Designing a minibinder against a Nocardia DUF4352 domain-containing protein

The target is a DUF4352 domain-containing protein from Nocardia: MLIVGLALTACDSSDSSTAKVTTSVPLTPLDQSVTVADKDGVSAKYTLNTYRLTPDMTGLGHKIVLDVTVTDTSSAPFEYDEDNFVWTYPPCGPIKAGDLLPLLGGAMLNENYTSFMPPQPLRIGTLQPGESANGLVIMQAGGQGPYCLYIDLDNHFSTPWELPQQ

The starting minibinder: MKDENVKVIGSVKSIEKIPRPKGKDYWLVTYLVKGEYEDGTTFEFDLPFKAKAEVTKEQAKEAAKLVLENADPNYEKNVQ

Predicted structure:
Amino acid sequence: MLIVGLALTACDSSDSSTAKVTTSVPLTPLDQSVTVADKDGVSAKYTLNTYRLTPDMTGLGHKIVLDVTVTDTSSAPFEYDEDNFVWTYPPCGPIKAGDLLPLLGGAMLNENYTSFMPPQPLRIGTLQPGESANGLVIMQAGGQGPYCLYIDLDNHFSTPWELPQQ
Amino acid sequence: MKDENVKVIGSVKSIEKIPRPKGKDYWLVTYLVKGEYEDGTTFEFDLPFKAKAEVTKEQAKEAAKLVLENADPNYEKNVQ
């Protein structure tokens, strides 16, 4: 019995009467929002207002600084969490079990942006249906970029944005 | 800045579970980074990363290799 795993690559697609299968994941344009739902159908819309890649002091990585807006698009309360932002290296493909995402994601909570820099850190909070929150999310990333940015709601991942090197 | 090659060696210093008052715990993976310039001057520092799930030392080493592969190509880099 032939294993179908190889047929997932474009190298076998091609010219017969079989329809071509494209395995790429479309990127979300930077000026477009993404909507993500968890397993229970509670959903939120995420808008990336701006981003900046700031070289860290080590020269081996960057801080990813995101200015985001989150809107509860469901009929139930939505809990947002800055730890729902995950980064990886390109190519920006589907996230799979066993990927090294836990080592590459997560926000750092102890930056001093709250003292003089709006918007305030996003942190964690609860939205009622139709409500929005705006805040900063700061992540330690490795390397030079570019980066893939996903929203992760308990292993339900958005389509990604790609953050170009600046 | 200097246009020199720098030797960089990274190793896993620690993996610590960090509780949060709200939300899920995370794991703080700290790498020790040692560097040497061509003139023999050395430096070292800790490089922390936040992981959303528990990781083994071997998984942390694999992640470090990805970071170094994506770092400045003028760095001569190894993971221990």
């Amino acid at each position: 019995m032939l294993i179908v795993g190889l047929a997932l690559t474009a190298c076998d697609s091609s010219d017969s009467s079989t329809a071509k299968v494209t395995t790429s994941v479309p990127l979300t344009p930077l000026d477009q929002s993404v909507t993500v739902a968890d397993k229970d159908g509670v959903s939120a819309k995420y808008t990336l207002n701006t981003y900046r890649l700031t070289p860290d002091m080590t020269g081996l990585g960057h801080k990813i600084v995101l200015d985001v807006t989150v809107t509860d698009t469901s009929s139930a309360p939505f809990e947002y969490d800055e730890d729902n932002f995950v980064w990886t290296y390109p190519p920006c493909g589907p996230i799979k079990a066993g990927d090294l995402l836990p080592l590459l994601g997560g926000a750092m909570l102890n930056e001093n942006y709250t003292s003089f820099m709006p918007p305030q850190p996003l942190r964690i909070g609860t939205l009622q249906p139709g409500e929005s929150a705006n805040g900063l999310v700061i992540m330690q990333a490795g390397g030079q970029g570019p980066y893939c940015l996903y929203i992760d709601l308990d292993n339900h991942f958005s389509t990604p944005w790609e953050l170009p090197q600046q | 800045m200097k246009d020199e090659n720098v030797k960089v060696i990274g190793s896993v210093k620690s993996i610590e579970k960090i509780p949060r008052p709200k939300g899920k715990d995370y794991w703080l993976v700290t790498y020790l980074v040692k560097g040497e310039y061509e003139d023999g001057t050395t430096f070292e520092f800790d490089l922390p990363f936040k992981a959303k799930a528990e990781v083994t030392k071997e998984q942390a080493k694999e992640a470090a290799k990805l970071v170094l592969e994506n770092a400045d190509p003028n760095y001569e880099k190894n993971v221990q």

Every structure here is computed, and every verdict on binding comes from a prediction rather than a measurement.

1. Q: What does R20L, in a binder loop, do to the starting design?
A: The candidate ranks lower. Arg20 forms salt bridges with target Asp81 and Asp83, whereas leucine finds no lasting partner. The binder shifts, and its Lys24 trades target Asp154 for Asp81. This acidic patch probably favors a positive charge.

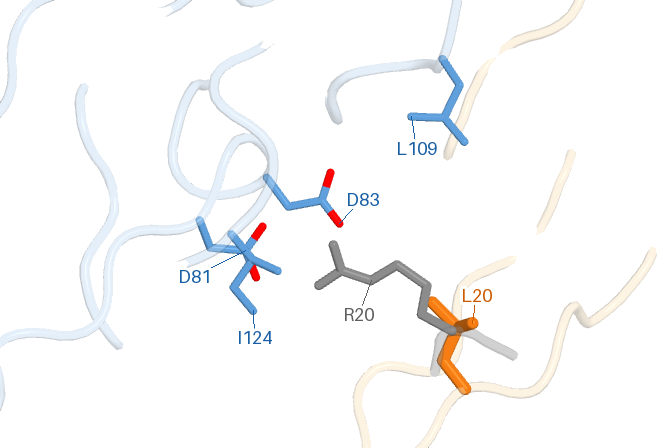
R20L near target Asp81 and Asp83, with the old side chain gray, the new one orange and target residues blue. Only one of the repeated predictions is pictured each time, with dashes for its possible hydrogen bonds; the text counts only contacts that most of the models share.

2. Q: How does F49I/A53G/A63L, spanning a strand, a loop and the helix, fare?
A: It ranks about level with the start. Phe49 rests against target Trp87, Gln140, Ala141 and Gly142, while isoleucine only grazes Leu104 and Gln140. Gly53 brushes target Leu103, and Leu63 gains target Leu100, Leu101 and Leu104. That new hydrophobic packing may offset the lost ring.

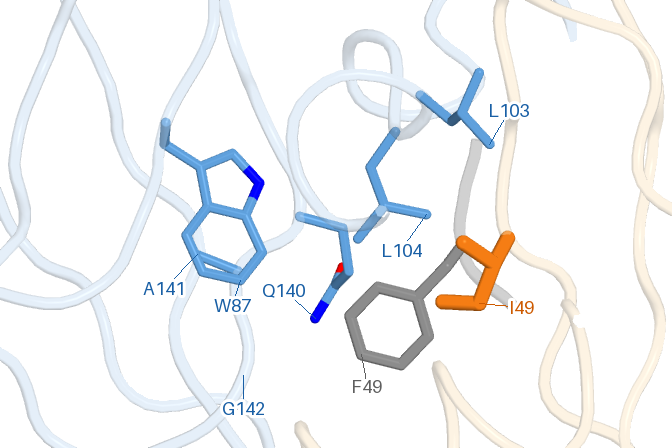
F49I near target Trp87, Leu104 and Gln140.

3. Q: What happens with Y75H, on the fourth strand?
A: The ranking hardly moves. Histidine gives up tyrosine's contact with target Leu60, while contacts appear elsewhere with target Leu100, Leu103 and Leu104. The tyrosine's packing seems either dispensable or compensated.

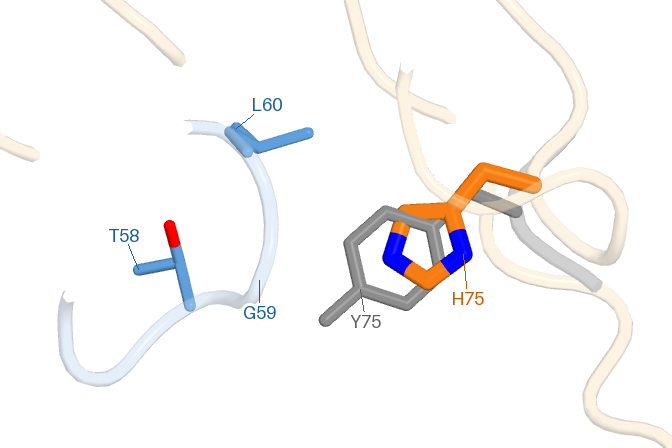
Y75H beside target Thr58, Gly59 and Leu60.

4. Q: Where does L66Q/D72E/Y75L land?
A: It roughly ties with the start. Leu75 keeps the contact with target Leu60. The other two positions previously only skimmed the surface, but now Gln66 on the helix meets target Leu101, and Glu72 in a loop touches target Gln144 and forms a backbone hydrogen bond with Gly59. Added contacts need not improve predicted binding.

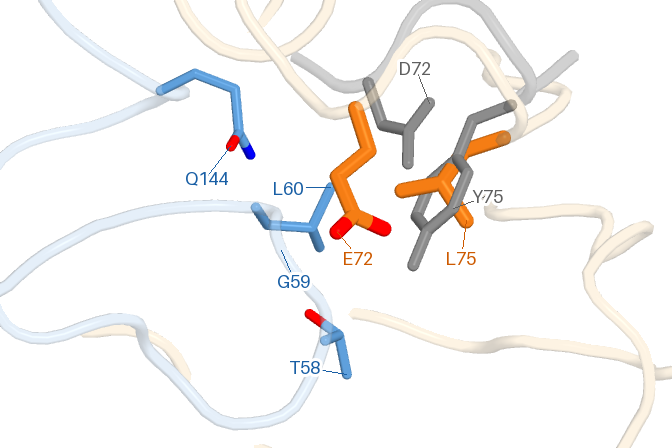
Y75L and D72E near target Gly59, Leu60 and Gln144.

5. Q: What comes of R20H/F49K/V55M?
A: This candidate comes out behind in the prediction. His20 touches target Ile124 instead of pairing with the aspartates, and Lys49 replaces broad aromatic packing with a hydrogen bond to the backbone of target Gln140. Met55 gains target Leu104, and the binder shifts. Losing Arg20 plausibly contributes, though the swaps' shares cannot be separated.

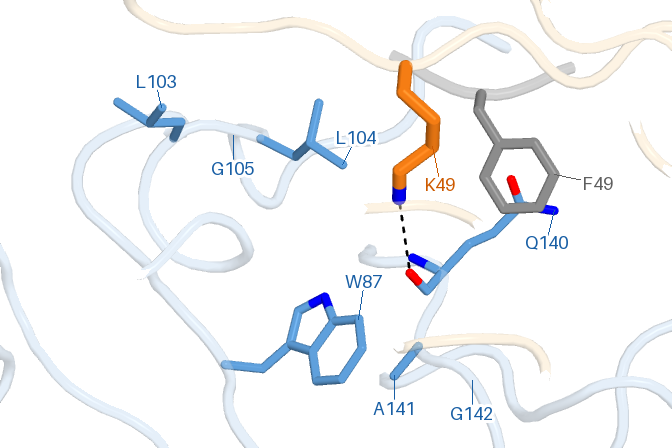
F49K near target Trp87, Gln140, Ala141 and Gly142.

6. Q: How does A51F, on the third strand, compare?
A: It ranks about the same. Alanine lies against target Pro102, and phenylalanine against Leu104 instead. There appears to be room for a ring, with no evident reward.

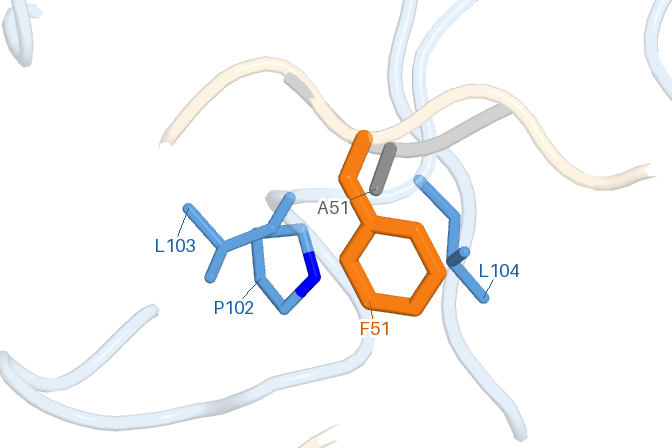
A51F beside target Pro102, Leu103 and Leu104.

7. Q: What follows from R20Y/P48I/A51G?
A: The candidate ranks far lower. It cannot be placed reliably on the target, so its contacts are unknown. The swaps remove Arg20's charge, the alanine that meets target Pro102 and a proline that grazes target Gln140. Glycine might also loosen the strand, but no single swap can be blamed.

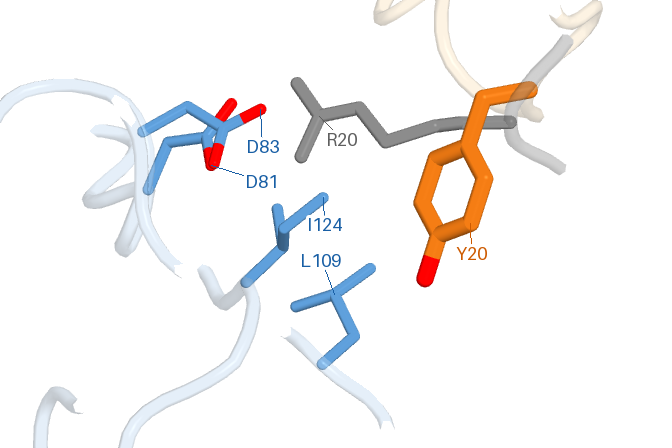
R20Y laid onto the earlier design's pose, near target Asp81 and Asp83.

8. Q: What is the effect of K50R, on the third strand?
A: The prediction is essentially unchanged. Arginine keeps lysine's salt bridge to target Asp83 and its packing against Gly106 and Ala107. It adds a bridge to target Glu82, contact with Met108 and a hydrogen bond to the Ala107 backbone, while binder Val33 leaves target Leu60. Either positive side chain seems to serve.

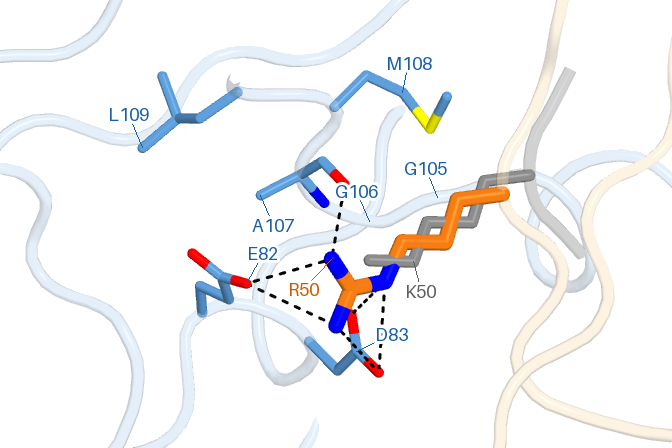
K50R near target Glu82, Asp83, Ala107 and Met108.

9. Q: How does F45I, earlier on that strand, turn out?
A: It draws level, so the start remains the running best. Phenylalanine touches target Thr58 and Leu60, while isoleucine keeps only Thr58. The ring apparently adds little here.

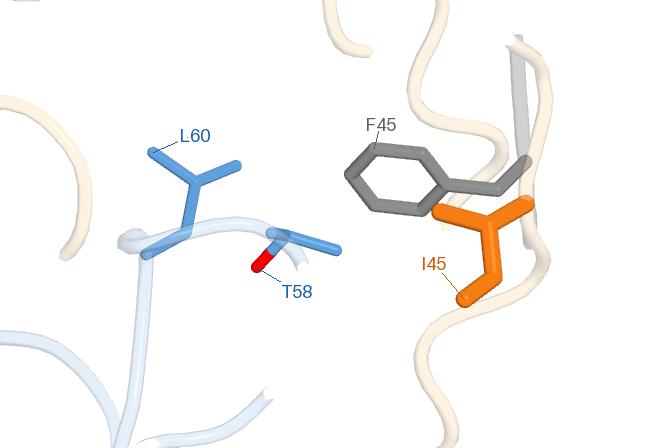
F45I beside target Thr58 and Leu60.

10. Q: What does the loop swap A53I do?
A: It ranks higher and becomes the running best. Alanine has no stable partner, whereas isoleucine reaches target Leu103. Binder Val29 and Pro48 also gain target Leu104 and Met108, respectively. Hydrophobic packing is the likely benefit, since the accompanying backbone hydrogen bond from binder Lys52 to target Leu103 also appears in candidates that tie or fall behind.

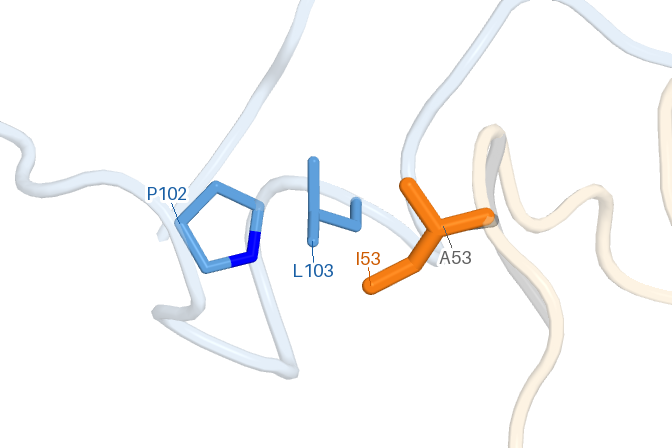
A53I beside target Pro102 and Leu103.

11. Q: With Ile53 in place, how does F45K fare?
A: It ranks alongside the running best and is not kept. Lysine touches target Thr58 as phenylalanine does, perhaps through its hydrocarbon stem, and binder Leu68 picks up target Leu60.

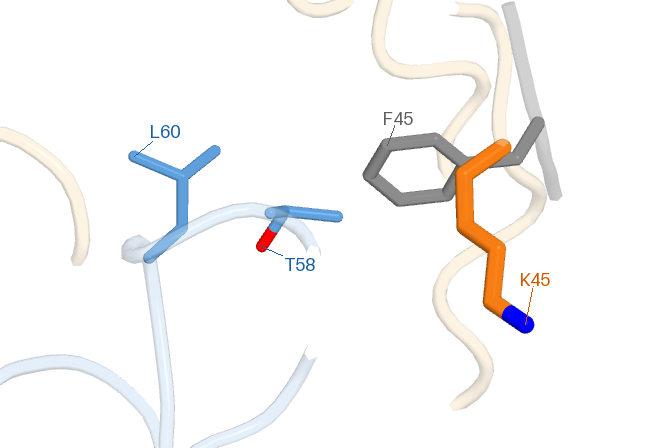
F45K beside target Thr58 and Leu60.

12. Q: What happens with Y26I, on the second strand?
A: It comes out behind in the prediction. Tyrosine only brushes target Asp83, while isoleucine settles against target Leu109, and binder Lys50 loses its packing with Asp83. The tyrosine may help position the charged side chains nearby.

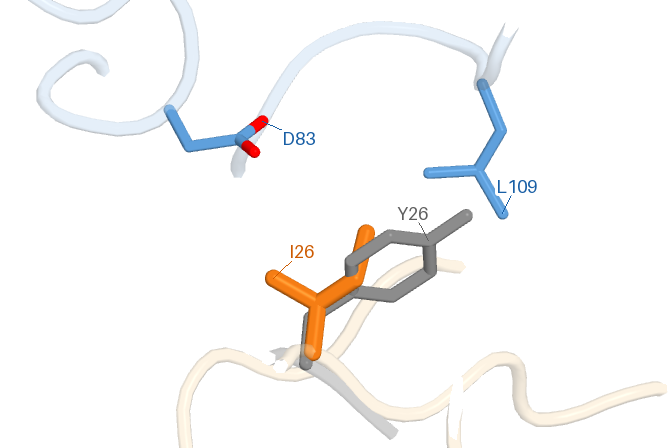
Y26I near target Asp83 and Leu109.

13. Q: Where does Q59E/V67I/N70H, all on the helix, land?
A: It comes out ahead in the prediction, and all three swaps carry forward. Glu59 retains target Leu100, and His70 retains target Tyr89 and a backbone hydrogen bond with Gln144. The larger Ile67 keeps target Gly142 and adds Leu101. A snugger fit is plausible, but no swap is tested alone.

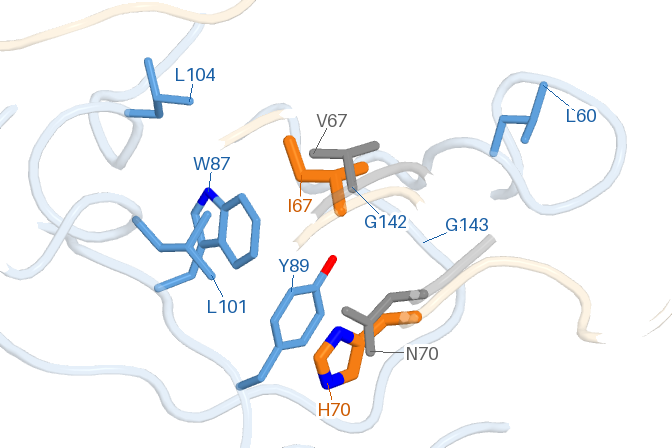
V67I and N70H near target Tyr89, Leu101 and Gly142.

14. Q: What comes of F45M?
A: This candidate ranks higher and takes over as the running best. By now Phe45 only skims target Leu60, whereas methionine lies against Met57 and Thr58. Binder Val33 and Leu47 also gain target Thr58, and Leu47 reaches target Gln140. A flexible, unbranched hydrophobic chain may let the strands settle against this target loop.

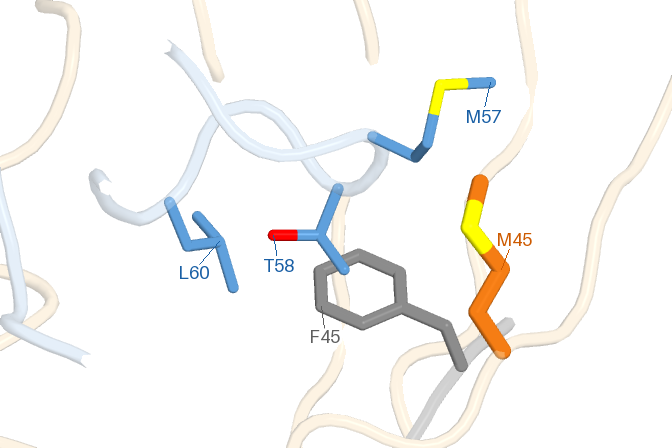
F45M beside target Met57, Thr58 and Leu60.

15. Q: How does M45K compare?
A: It ranks far lower. Lysine keeps target Thr58 but loses Met57. Binder Leu68 and Tyr75 let go of target Leu60 and Gly59, and binder His70 loses its hydrogen bond to target Gln144. Lysine roughly matches phenylalanine in an earlier design, so the drop probably reflects losing the fit methionine provides more than any intolerance of charge.

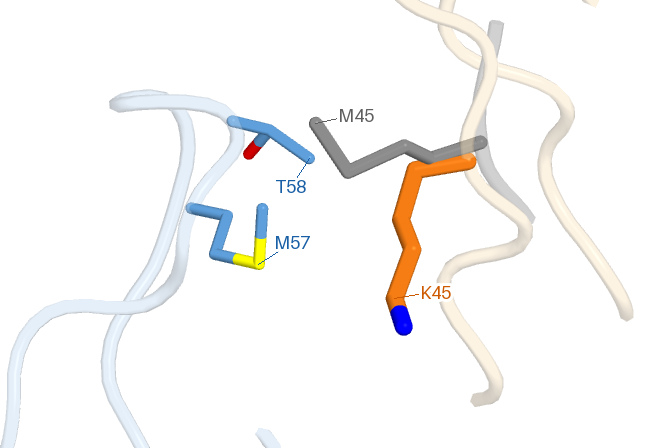
M45K beside target Met57 and Thr58.

16. Q: What is the effect of H70F, on the helix?
A: The candidate ranks lower. Both residues meet target Tyr89 and make the backbone hydrogen bond with Gln144. Elsewhere, binder Arg20 loses its packing against target Asp83, but the contacts do not clearly explain the result.

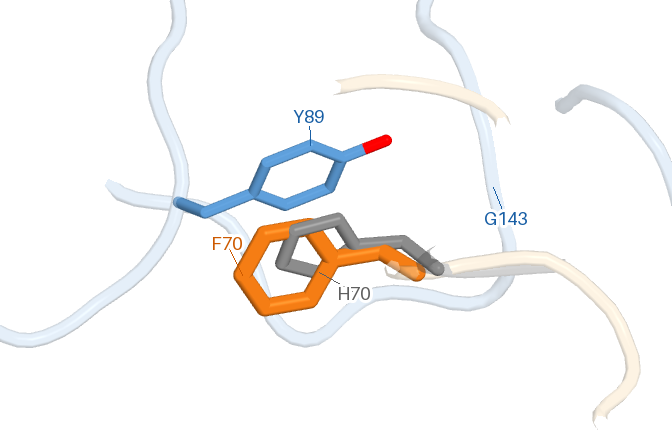
H70F near target Tyr89 and Gly143.

17. Q: How does M45K/K57E/D72G turn out?
A: It comes out far behind in the prediction. Lys45 again loses target Met57, and binder Val33, Leu47 and Phe49 lose target Thr58, Gln140 and Trp87, respectively. Binder position 57 has no lasting contact either way, and Gly72 drops faint contacts with target Gly59 and Gln144. Given its effect alone, M45K could account for the fall.

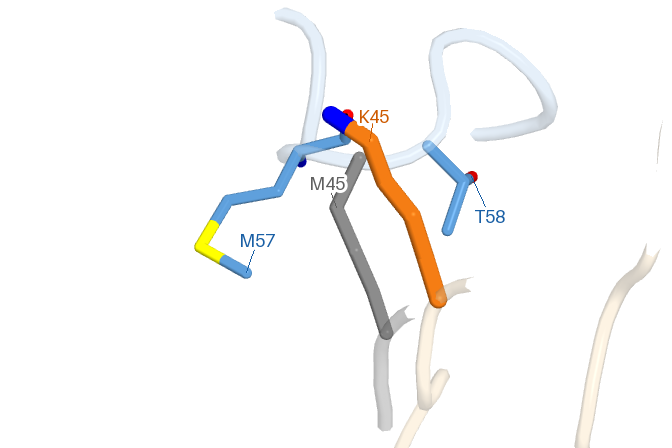
M45K near target Met57 and Thr58.

The overall best is candidate 14, which carries F45M/A53I/Q59E/V67I/N70H and ranks far higher than the start, with a confidently predicted interface: MKDENVKVIGSVKSIEKIPRPKGKDYWLVTYLVKGEYEDGTTFEMDLPFKAKIEVTKEEAKEAAKLILEHADPNYEKNVQ

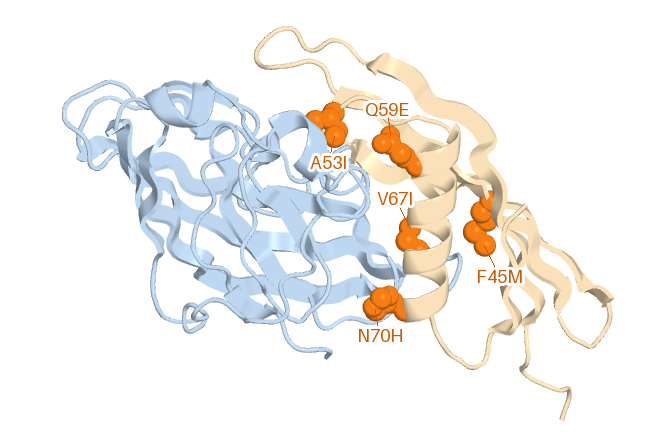
The final complex, with the target pale blue, the binder pale orange and side chains that differ from the start as orange spheres.

The predictions favor positive side chains facing the target's acidic residues: binder Arg20 against Asp81 and Asp83, lysine or arginine at 50 against Asp83, and the untested Lys24 and Lys52 against Asp154 and Asp152.

Elsewhere they mostly favor well-fitted hydrophobic groups. Binder Met45 suits target Met57 and Thr58, and binder Phe49 covers target Trp87 and Gln140 to Gly142, though it is never swapped alone. Isoleucine is preferred to alanine at 53, even though its contact with target Leu103 is not a steady feature of the final model. On the binder's helix, Glu59, Ile67 and His70 are favored as a set.

The predictions argue against removing Arg20's charge, or replacing Met45 with lysine, Tyr26 with isoleucine or His70 with phenylalanine.